Tuning a nanobody against a DUF3052 domain-containing protein

The starting design is a 118-residue nanobody that sits with all three of its binding loops, CDR1, CDR2 and CDR3, against a DUF3052 domain-containing protein from Saganbacteria. Every structure and binding outcome here comes from computational prediction, not measurement.

Target: MEITGKETIWPVNPTRNFIKNLIANVPKTCKIIFDYNEEPVEIIIYWFRSKKEEDLYELFKNLKDKCTKALWFVISKTPGSLSAEILKDIAAQNKMAHNKTSDFTKDEYGIRFVYRAVEER

Starting nanobody: EVQLVESGGGLVQPGGSLRLSCTASGMISDVLGTGWYRQAPGNQRELAATIVDESYINYADSVKGRFTISRDKNTVYLQMNSLKPEDTAVYYCHLSIVTPGGGNINYWGQGTQVTVSS

Computed backbone of the complex, before any changes:
Amino acid sequence: MEITGKETIWPVNPTRNFIKNLIANVPKTCKIIFDYNEEPVEIIIYWFRSKKEEDLYELFKNLKDKCTKALWFVISKTPGSLSAEILKDIAAQNKMAHNKTSDFTKDEYGIRFVYRAVEER
Amino acid sequence: EVQLVESGGGLVQPGGSLRLSCTASGMISDVLGTGWYRQAPGNQRELAATIVDESYINYADSVKGRFTISRDKNTVYLQMNSLKPEDTAVYYCHLSIVTPGGGNINYWGQGTQVTVSS
């Protein structure tokens, strides 16, 4: 994650181990919240853990509307899990583009989405 | 089920001090974060002071150097010194925990009024 030192970060459904690593690696000036308080945040990291049908488009749009810098989805590597390609298609429909992937754990990876520049219609 | 009970609010003159307490009832483990948010009339609720995990502390810029957050087991404290009229707000205790299913739950207290008035 490219953190400049003043971001508000909202991990949604994180593990405790991730939080321990996060606070060890971010500047102390970053704010970490666990519940949305009506102000947009710079970085959202969303752990997708659902096994039920979900309206993934509405989920993505809702999260996108709350972040100003980057939206991460953390998804399982297990076969049958949420498709990265579906997420990338939905991001494109919402004027966002994937620009990074990272392993989070042996069982999970993250995909980062950022806003496209306006002239990239 | 977890309940949060706040205490320690009240009326104080500018320059005075108050200490807020928030005690969590029930069995709590796997705490992600806890602390205090505040809401003045006509404003959005804002972070005042929080502890993430056991050691990462955030303060609102407007309270740095004046407020000190600390935690002892199931109780979180906010020491508020050099109080100003701008600190007048309802102060809400917050607790976020990890559920057995891997998600998180947020609990909020009912709020305690702090009034700083000359």

Residues are numbered sequentially along each chain, not by an antibody scheme. In CDR1, the binder's Leu32 rests on the target's Pro14, Arg16 and Phe34. In CDR2, Asp53 forms salt bridges with the target's Arg16 and Lys20, while Tyr56 and Asn58 hydrogen-bond to the target backbone around Cys30. CDR3 reaches the target's Asn13, Phe34, Asp35 and Arg49. Each mutant is built on, and compared with, the working design, meaning the best one so far.

What does L32R, a positive charge in CDR1, do? Result: the mutant is predicted to bind far worse, and no reliable pose emerges. Leucine lies against the target's Pro14, Phe34 and Arg16, so arginine probably brings charge into a greasy spot beside another positive residue.

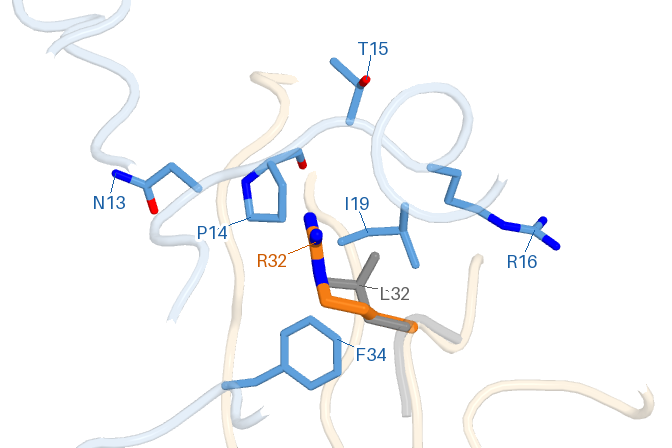
L32R laid onto the earlier pose near target Pro14, Arg16 and Phe34, with the old side chain gray, the new one orange and target residues blue. These views use one predicted model apiece and draw its polar contacts as dashes; the description keeps to bonds found in a majority of the models.

How does N58V in CDR2 fare? Result: it is a much poorer predicted binder, with no dependable placement. Asparagine hydrogen-bonds to the backbone of the target's Cys30 and Ile32. Valine's side chain cannot do that, which may explain the loss.

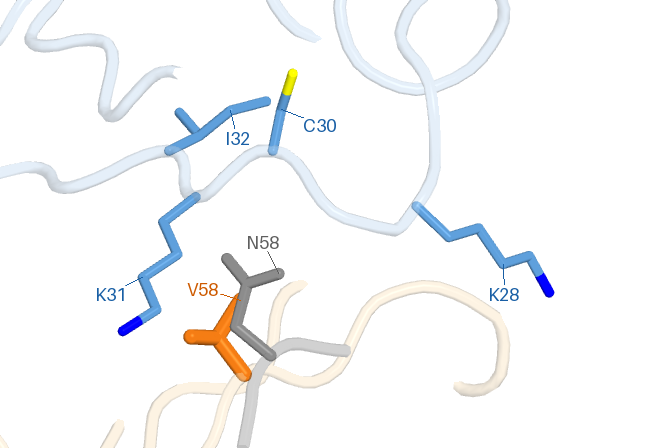
N58V beside target Cys30, Lys31 and Ile32.

What about Y56E, an acid in place of a CDR2 ring? Result: it is expected to hurt badly, and the binder's position becomes uncertain. Tyrosine covers the target's Ile23, Val26, Lys28 and Ile32 and hydrogen-bonds to the backbone of Pro27 and Cys30. Glutamate likely suits neither the hydrophobic surface nor the backbone carbonyls.

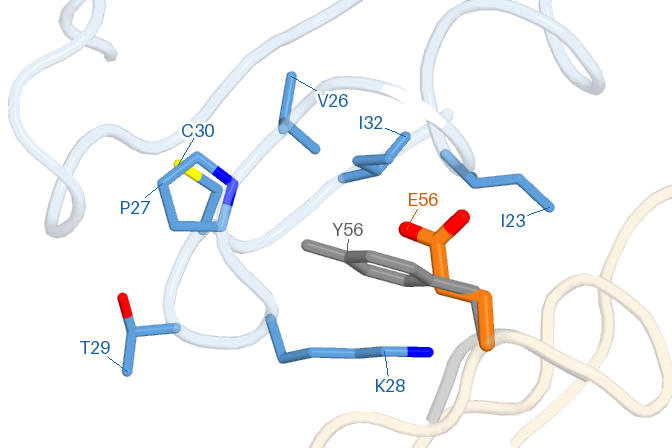
Y56E laid onto the earlier pose near target Ile23, Val26, Pro27 and Cys30.

What happens with G103Y, which adds a ring to CDR3? Result: the mutant is predicted to bind better and becomes the working design. Glycine only grazes the target's Asn13, whereas tyrosine lies against its Arg49, a plausible source of the gain since aromatic rings pair well with arginine. The binder's framework Arg45 also gains a hydrogen bond to the target's Asn37.

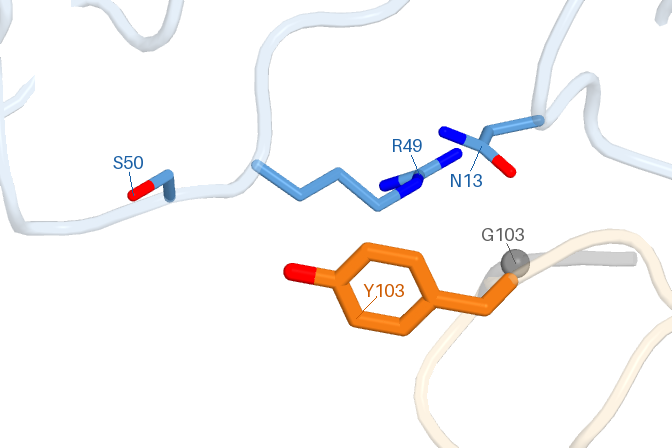
G103Y with target Asn13, Arg49 and Ser50.

How do G33I+Y56K, in CDR1 and CDR2, work together? Result: the pair is a far poorer predicted binder, without a trustworthy pose. Gly33 sits at the edge of the target's Phe34, and Tyr56 covers the patch around its Ile23. This mutant alone cannot show which change is responsible.

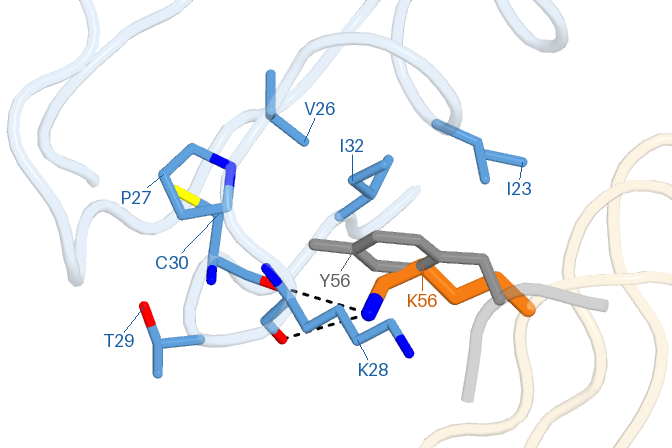
Y56K near target Ile23, Val26, Lys28 and Ile32.

What does G33I do by itself? Result: it is predicted to bind far worse. Isoleucine presses on the target's Phe34, but the pose shifts and the binder's Leu32 loses hold of Pro14 and Phe34. There seems to be too little room for a bulky, branched residue.

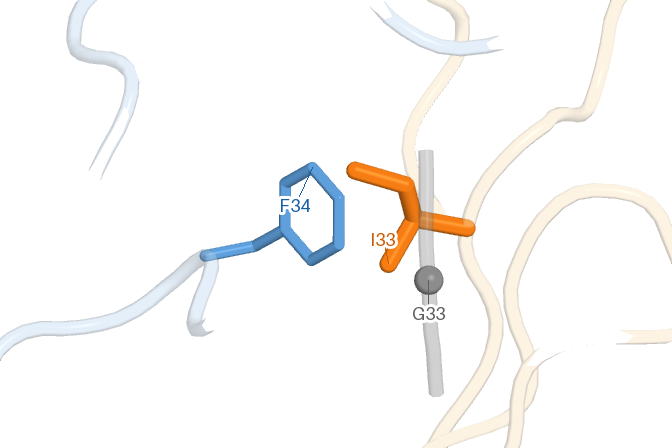
G33I next to target Phe34.

And G33I+D53L, which also makes a CDR2 acid hydrophobic? Result: this combination is expected to hurt greatly. Leu53 trades aspartate's salt bridges for packing on the target's Arg16, Ile19 and Lys20. The pose again shifts and the binder's Leu32 leaves Phe34. Since G33I is so costly alone, this says little about D53L.

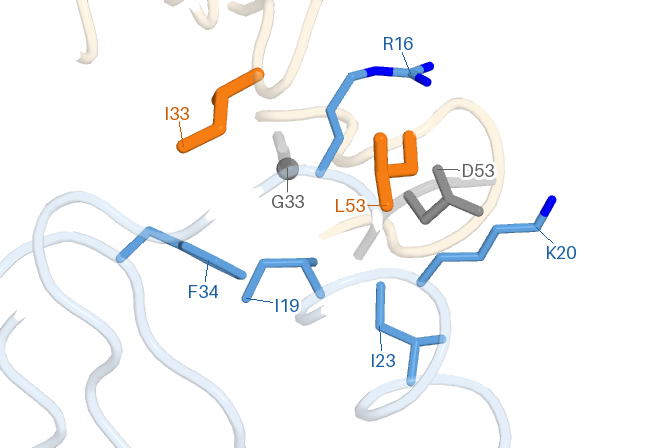
D53L and G33I with target Arg16, Ile19, Lys20, Ile23 and Phe34.

What comes of G102W, a second ring in this stretch of CDR3? Result: it is a poorer predicted binder. Tryptophan keeps glycine's backbone hydrogen bond to the target's Arg49 and adds packing there, while the binder's Asn58 loses a bond to the Lys28 backbone. These contacts do not clearly explain the drop; the loop may need glycine's flexibility.

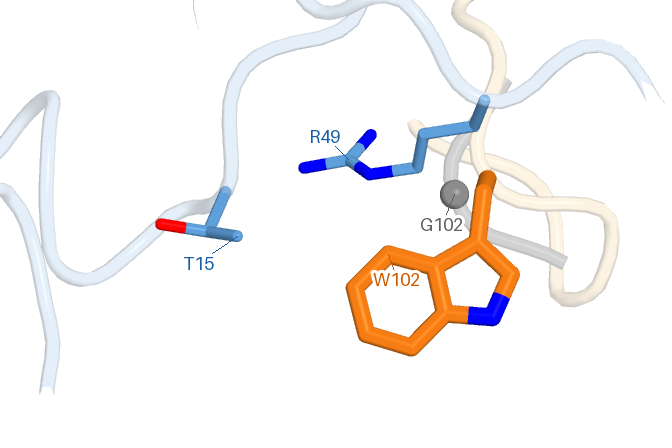
G102W near target Thr15 and Arg49.

How does L32T+G102T, with threonines in CDR1 and CDR3, behave? Result: it is predicted to bind much worse, and no convincing pose is found. Threonine is smaller and more polar than leucine, so it may cover the target's Pro14 and Phe34 poorly. The loss of the binder's Gly102 could also contribute.

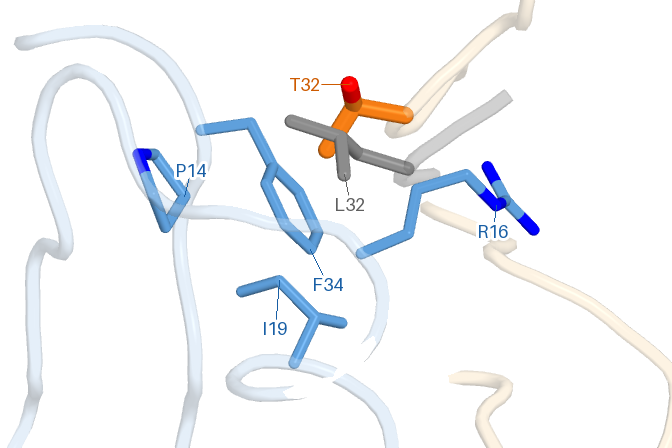
L32T near target Pro14, Arg16, Ile19 and Phe34.

What is the effect of Y56R+N104T, in CDR2 and CDR3? Result: predicted binding is about unchanged, so the working design stays. Arg56 gives up some of tyrosine's packing but hydrogen-bonds to the backbone of the target's Ile23, Val26, Pro27 and Cys30. Thr104, like asparagine, bonds to the target's Asn13. Arginine's hydrogen-bond donors may make up for the ring, though the two mutations could also offset each other.

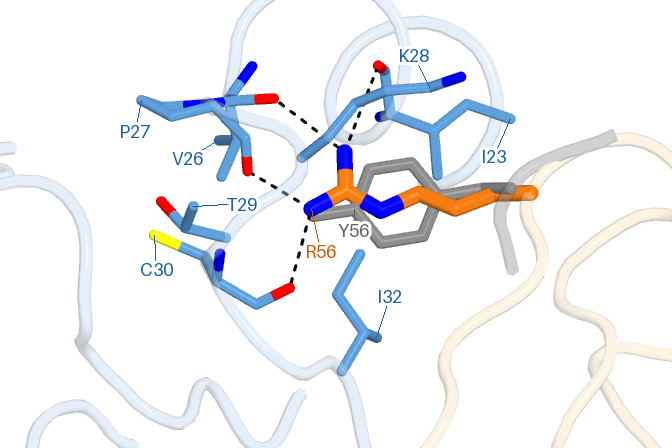
Y56R with target Ile23, Val26, Pro27, Lys28 and Cys30.

What does Y56K do alone? Result: it is expected to hurt. Lysine still touches the target's Ile23 and Ile32 and bonds to the backbone of Lys28 and Cys30, but loses Val26 and Pro27. Positive charge by itself appears a poor substitute for a broad, flat group that donates hydrogen bonds.

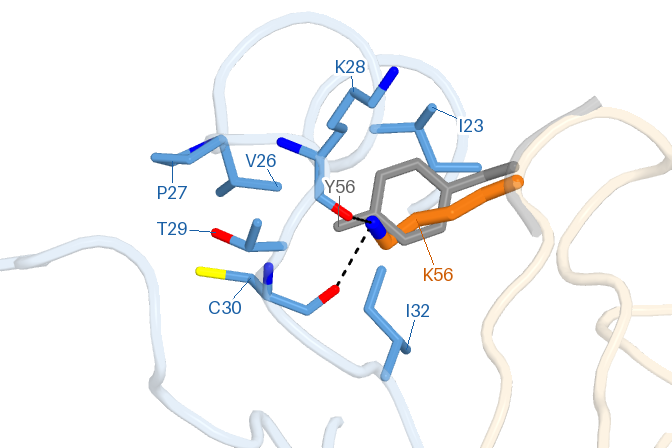
Y56K among target Ile23, Lys28, Cys30 and Ile32.

How does D53L+N104T, in CDR2 and CDR3, turn out? Result: it is a better predicted binder, and both mutations join the working design. Leu53 lies across the target's helix at Arg16, Ile19, Lys20 and Ile23, and Thr104 adds a hydrogen bond to the Asn13 backbone. The binder's Val31 gains a backbone bond to Arg16, while the salt bridges from Asp30 and Asp53 disappear. Covering the helix's isoleucines and the carbon stems of its charged residues may outweigh exposed ion pairs, but neither mutation is tested alone.

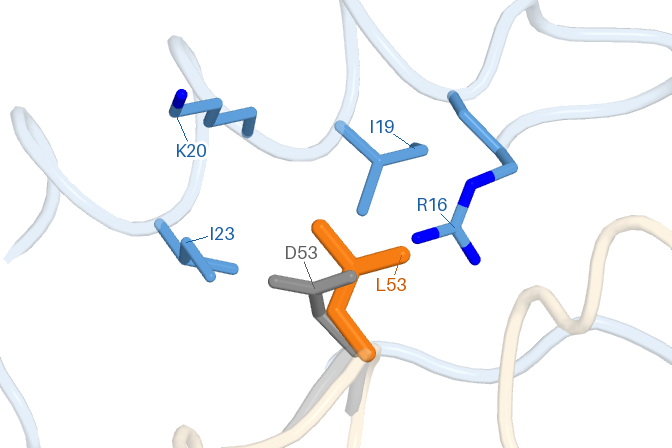
D53L against target Arg16, Ile19, Lys20 and Ile23.

What if those same positions take L53E+T104H? Result: the mutant is predicted to bind worse. Glu53 forms a salt bridge with the target's Arg16, and His104 adds packing on its Asn13, Pro14 and Phe34. However, the binder's Gly102 and Tyr103 let go of Arg49, and Val31 loses its bond to Arg16. Those losses may outweigh the gains, and either mutation could be the cause.

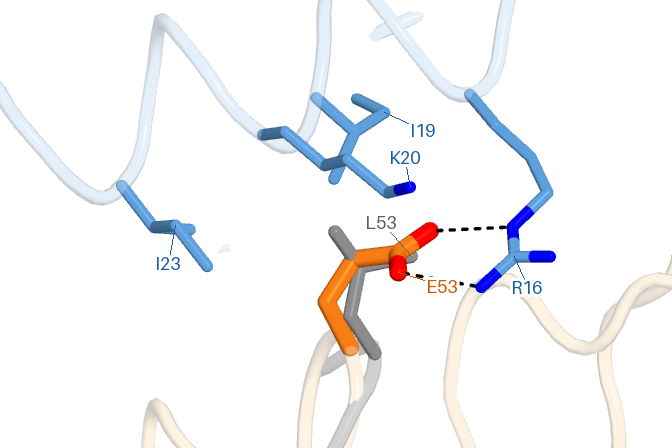
L53E with target Arg16, Ile19, Lys20 and Ile23.

What follows from G33S+Y56W, which enlarges residues in CDR1 and CDR2? Result: the pair is expected to hurt. Ser33 touches the target's Phe34, and Trp56 covers the same residues as tyrosine without its hydrogen bonds to Pro27 and Cys30. The binder's Val52 also comes away from the target's Ile23 and Ile32. Missing bonds, crowding or both may be responsible.

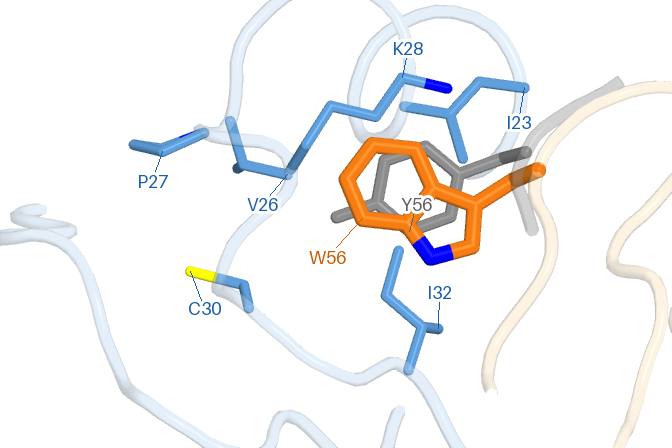
Y56W near target Ile23, Val26, Pro27, Cys30 and Ile32.

Does G101D, an acid in CDR3, change anything? Result: predicted binding is much the same, and the mutation is not kept. Like glycine, aspartate only skims the target's Arg49 and forms no salt bridge, so it is probably too peripheral to matter.

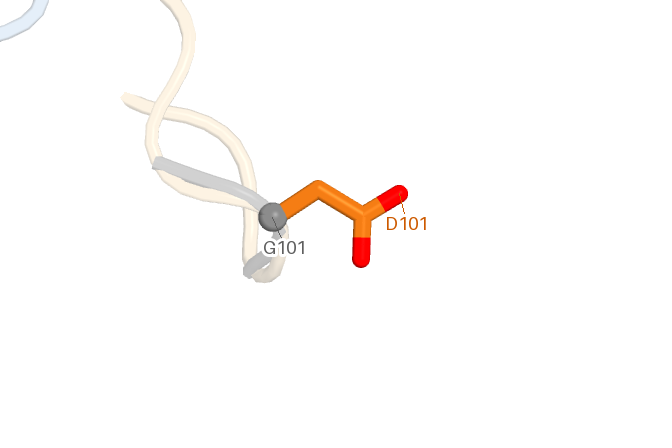
G101D, with no target residue close enough to be drawn.

What about D30N+Y103W, in CDR1 and CDR3? Result: the mutant is a comparable predicted binder and is not carried forward. Asn30 rests on the target's Arg16 as aspartate does, and Trp103 takes tyrosine's place against Arg49. This suggests that the charge at position 30 is now dispensable and that either ring can serve at 103.

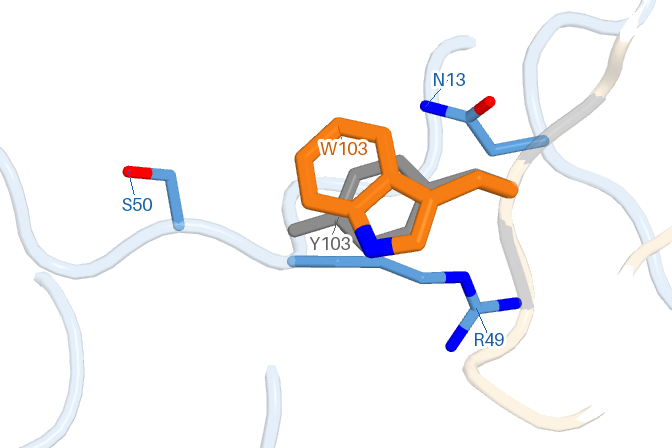
Y103W with target Asn13, Arg49 and Ser50.

What does V31E, an acid in CDR1, bring? Result: it is predicted to bind far worse. The binder adopts a different pose, in which Glu31 touches the target's Arg16 and Ile19 but lacks valine's backbone hydrogen bond to Arg16. No salt bridge appears, and the contacts leave the reason for the move unclear.

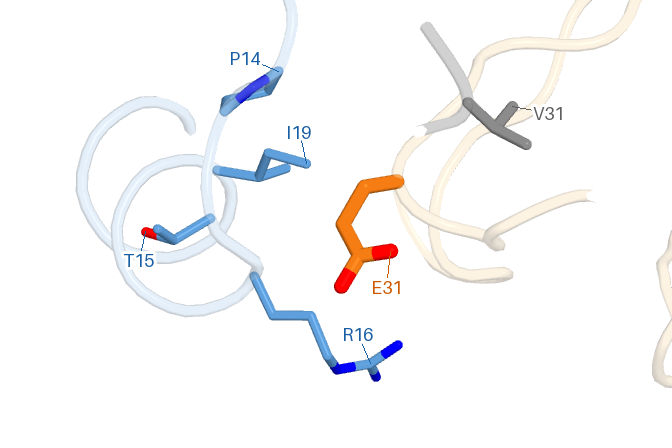
V31E near target Pro14, Arg16 and Ile19, with the old binder laid onto the new pose.

The best design overall carries D53L+G103Y+N104T. It is predicted to bind better than the starting nanobody, and its interface is modelled with confidence.

Final nanobody: EVQLVESGGGLVQPGGSLRLSCTASGMISDVLGTGWYRQAPGNQRELAATIVLESYINYADSVKGRFTISRDKNTVYLQMNSLKPEDTAVYYCHLSIVTPGGYTINYWGQGTQVTVSS

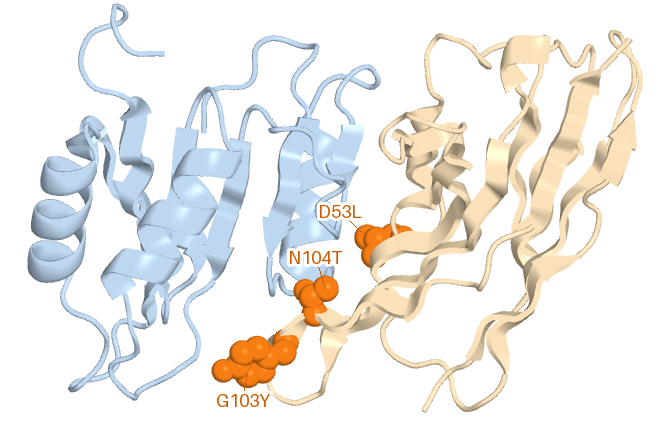
The final complex, with the target pale blue, the binder pale orange and side chains that differ from the start as orange spheres.

The predictions favor a binder that covers this target's hydrophobic patches and hydrogen-bonds to its exposed backbone. The binder's Leu32 suits the target's Pro14 and Phe34, with Gly33 leaving room beside it. Position 56 does best with a flat hydrogen-bond donor over the target's Ile23 and Val26: tyrosine, or possibly arginine. Asn58 supplies the polar group for the target backbone at Cys30 and Ile32. An aromatic ring at 103, next to Gly102, suits the target's Arg49. Leu53 on the target's helix and Thr104 at its Asn13 are favored as a pair.

The predictions argue against arginine at binder position 32, bulk at 33 or 102, valine at 58, and glutamate or lysine at 56. They also discourage adding acids simply because the target offers arginines and lysines, since no mutant with an added acid at 31, 53, 56 or 101 is predicted to bind better.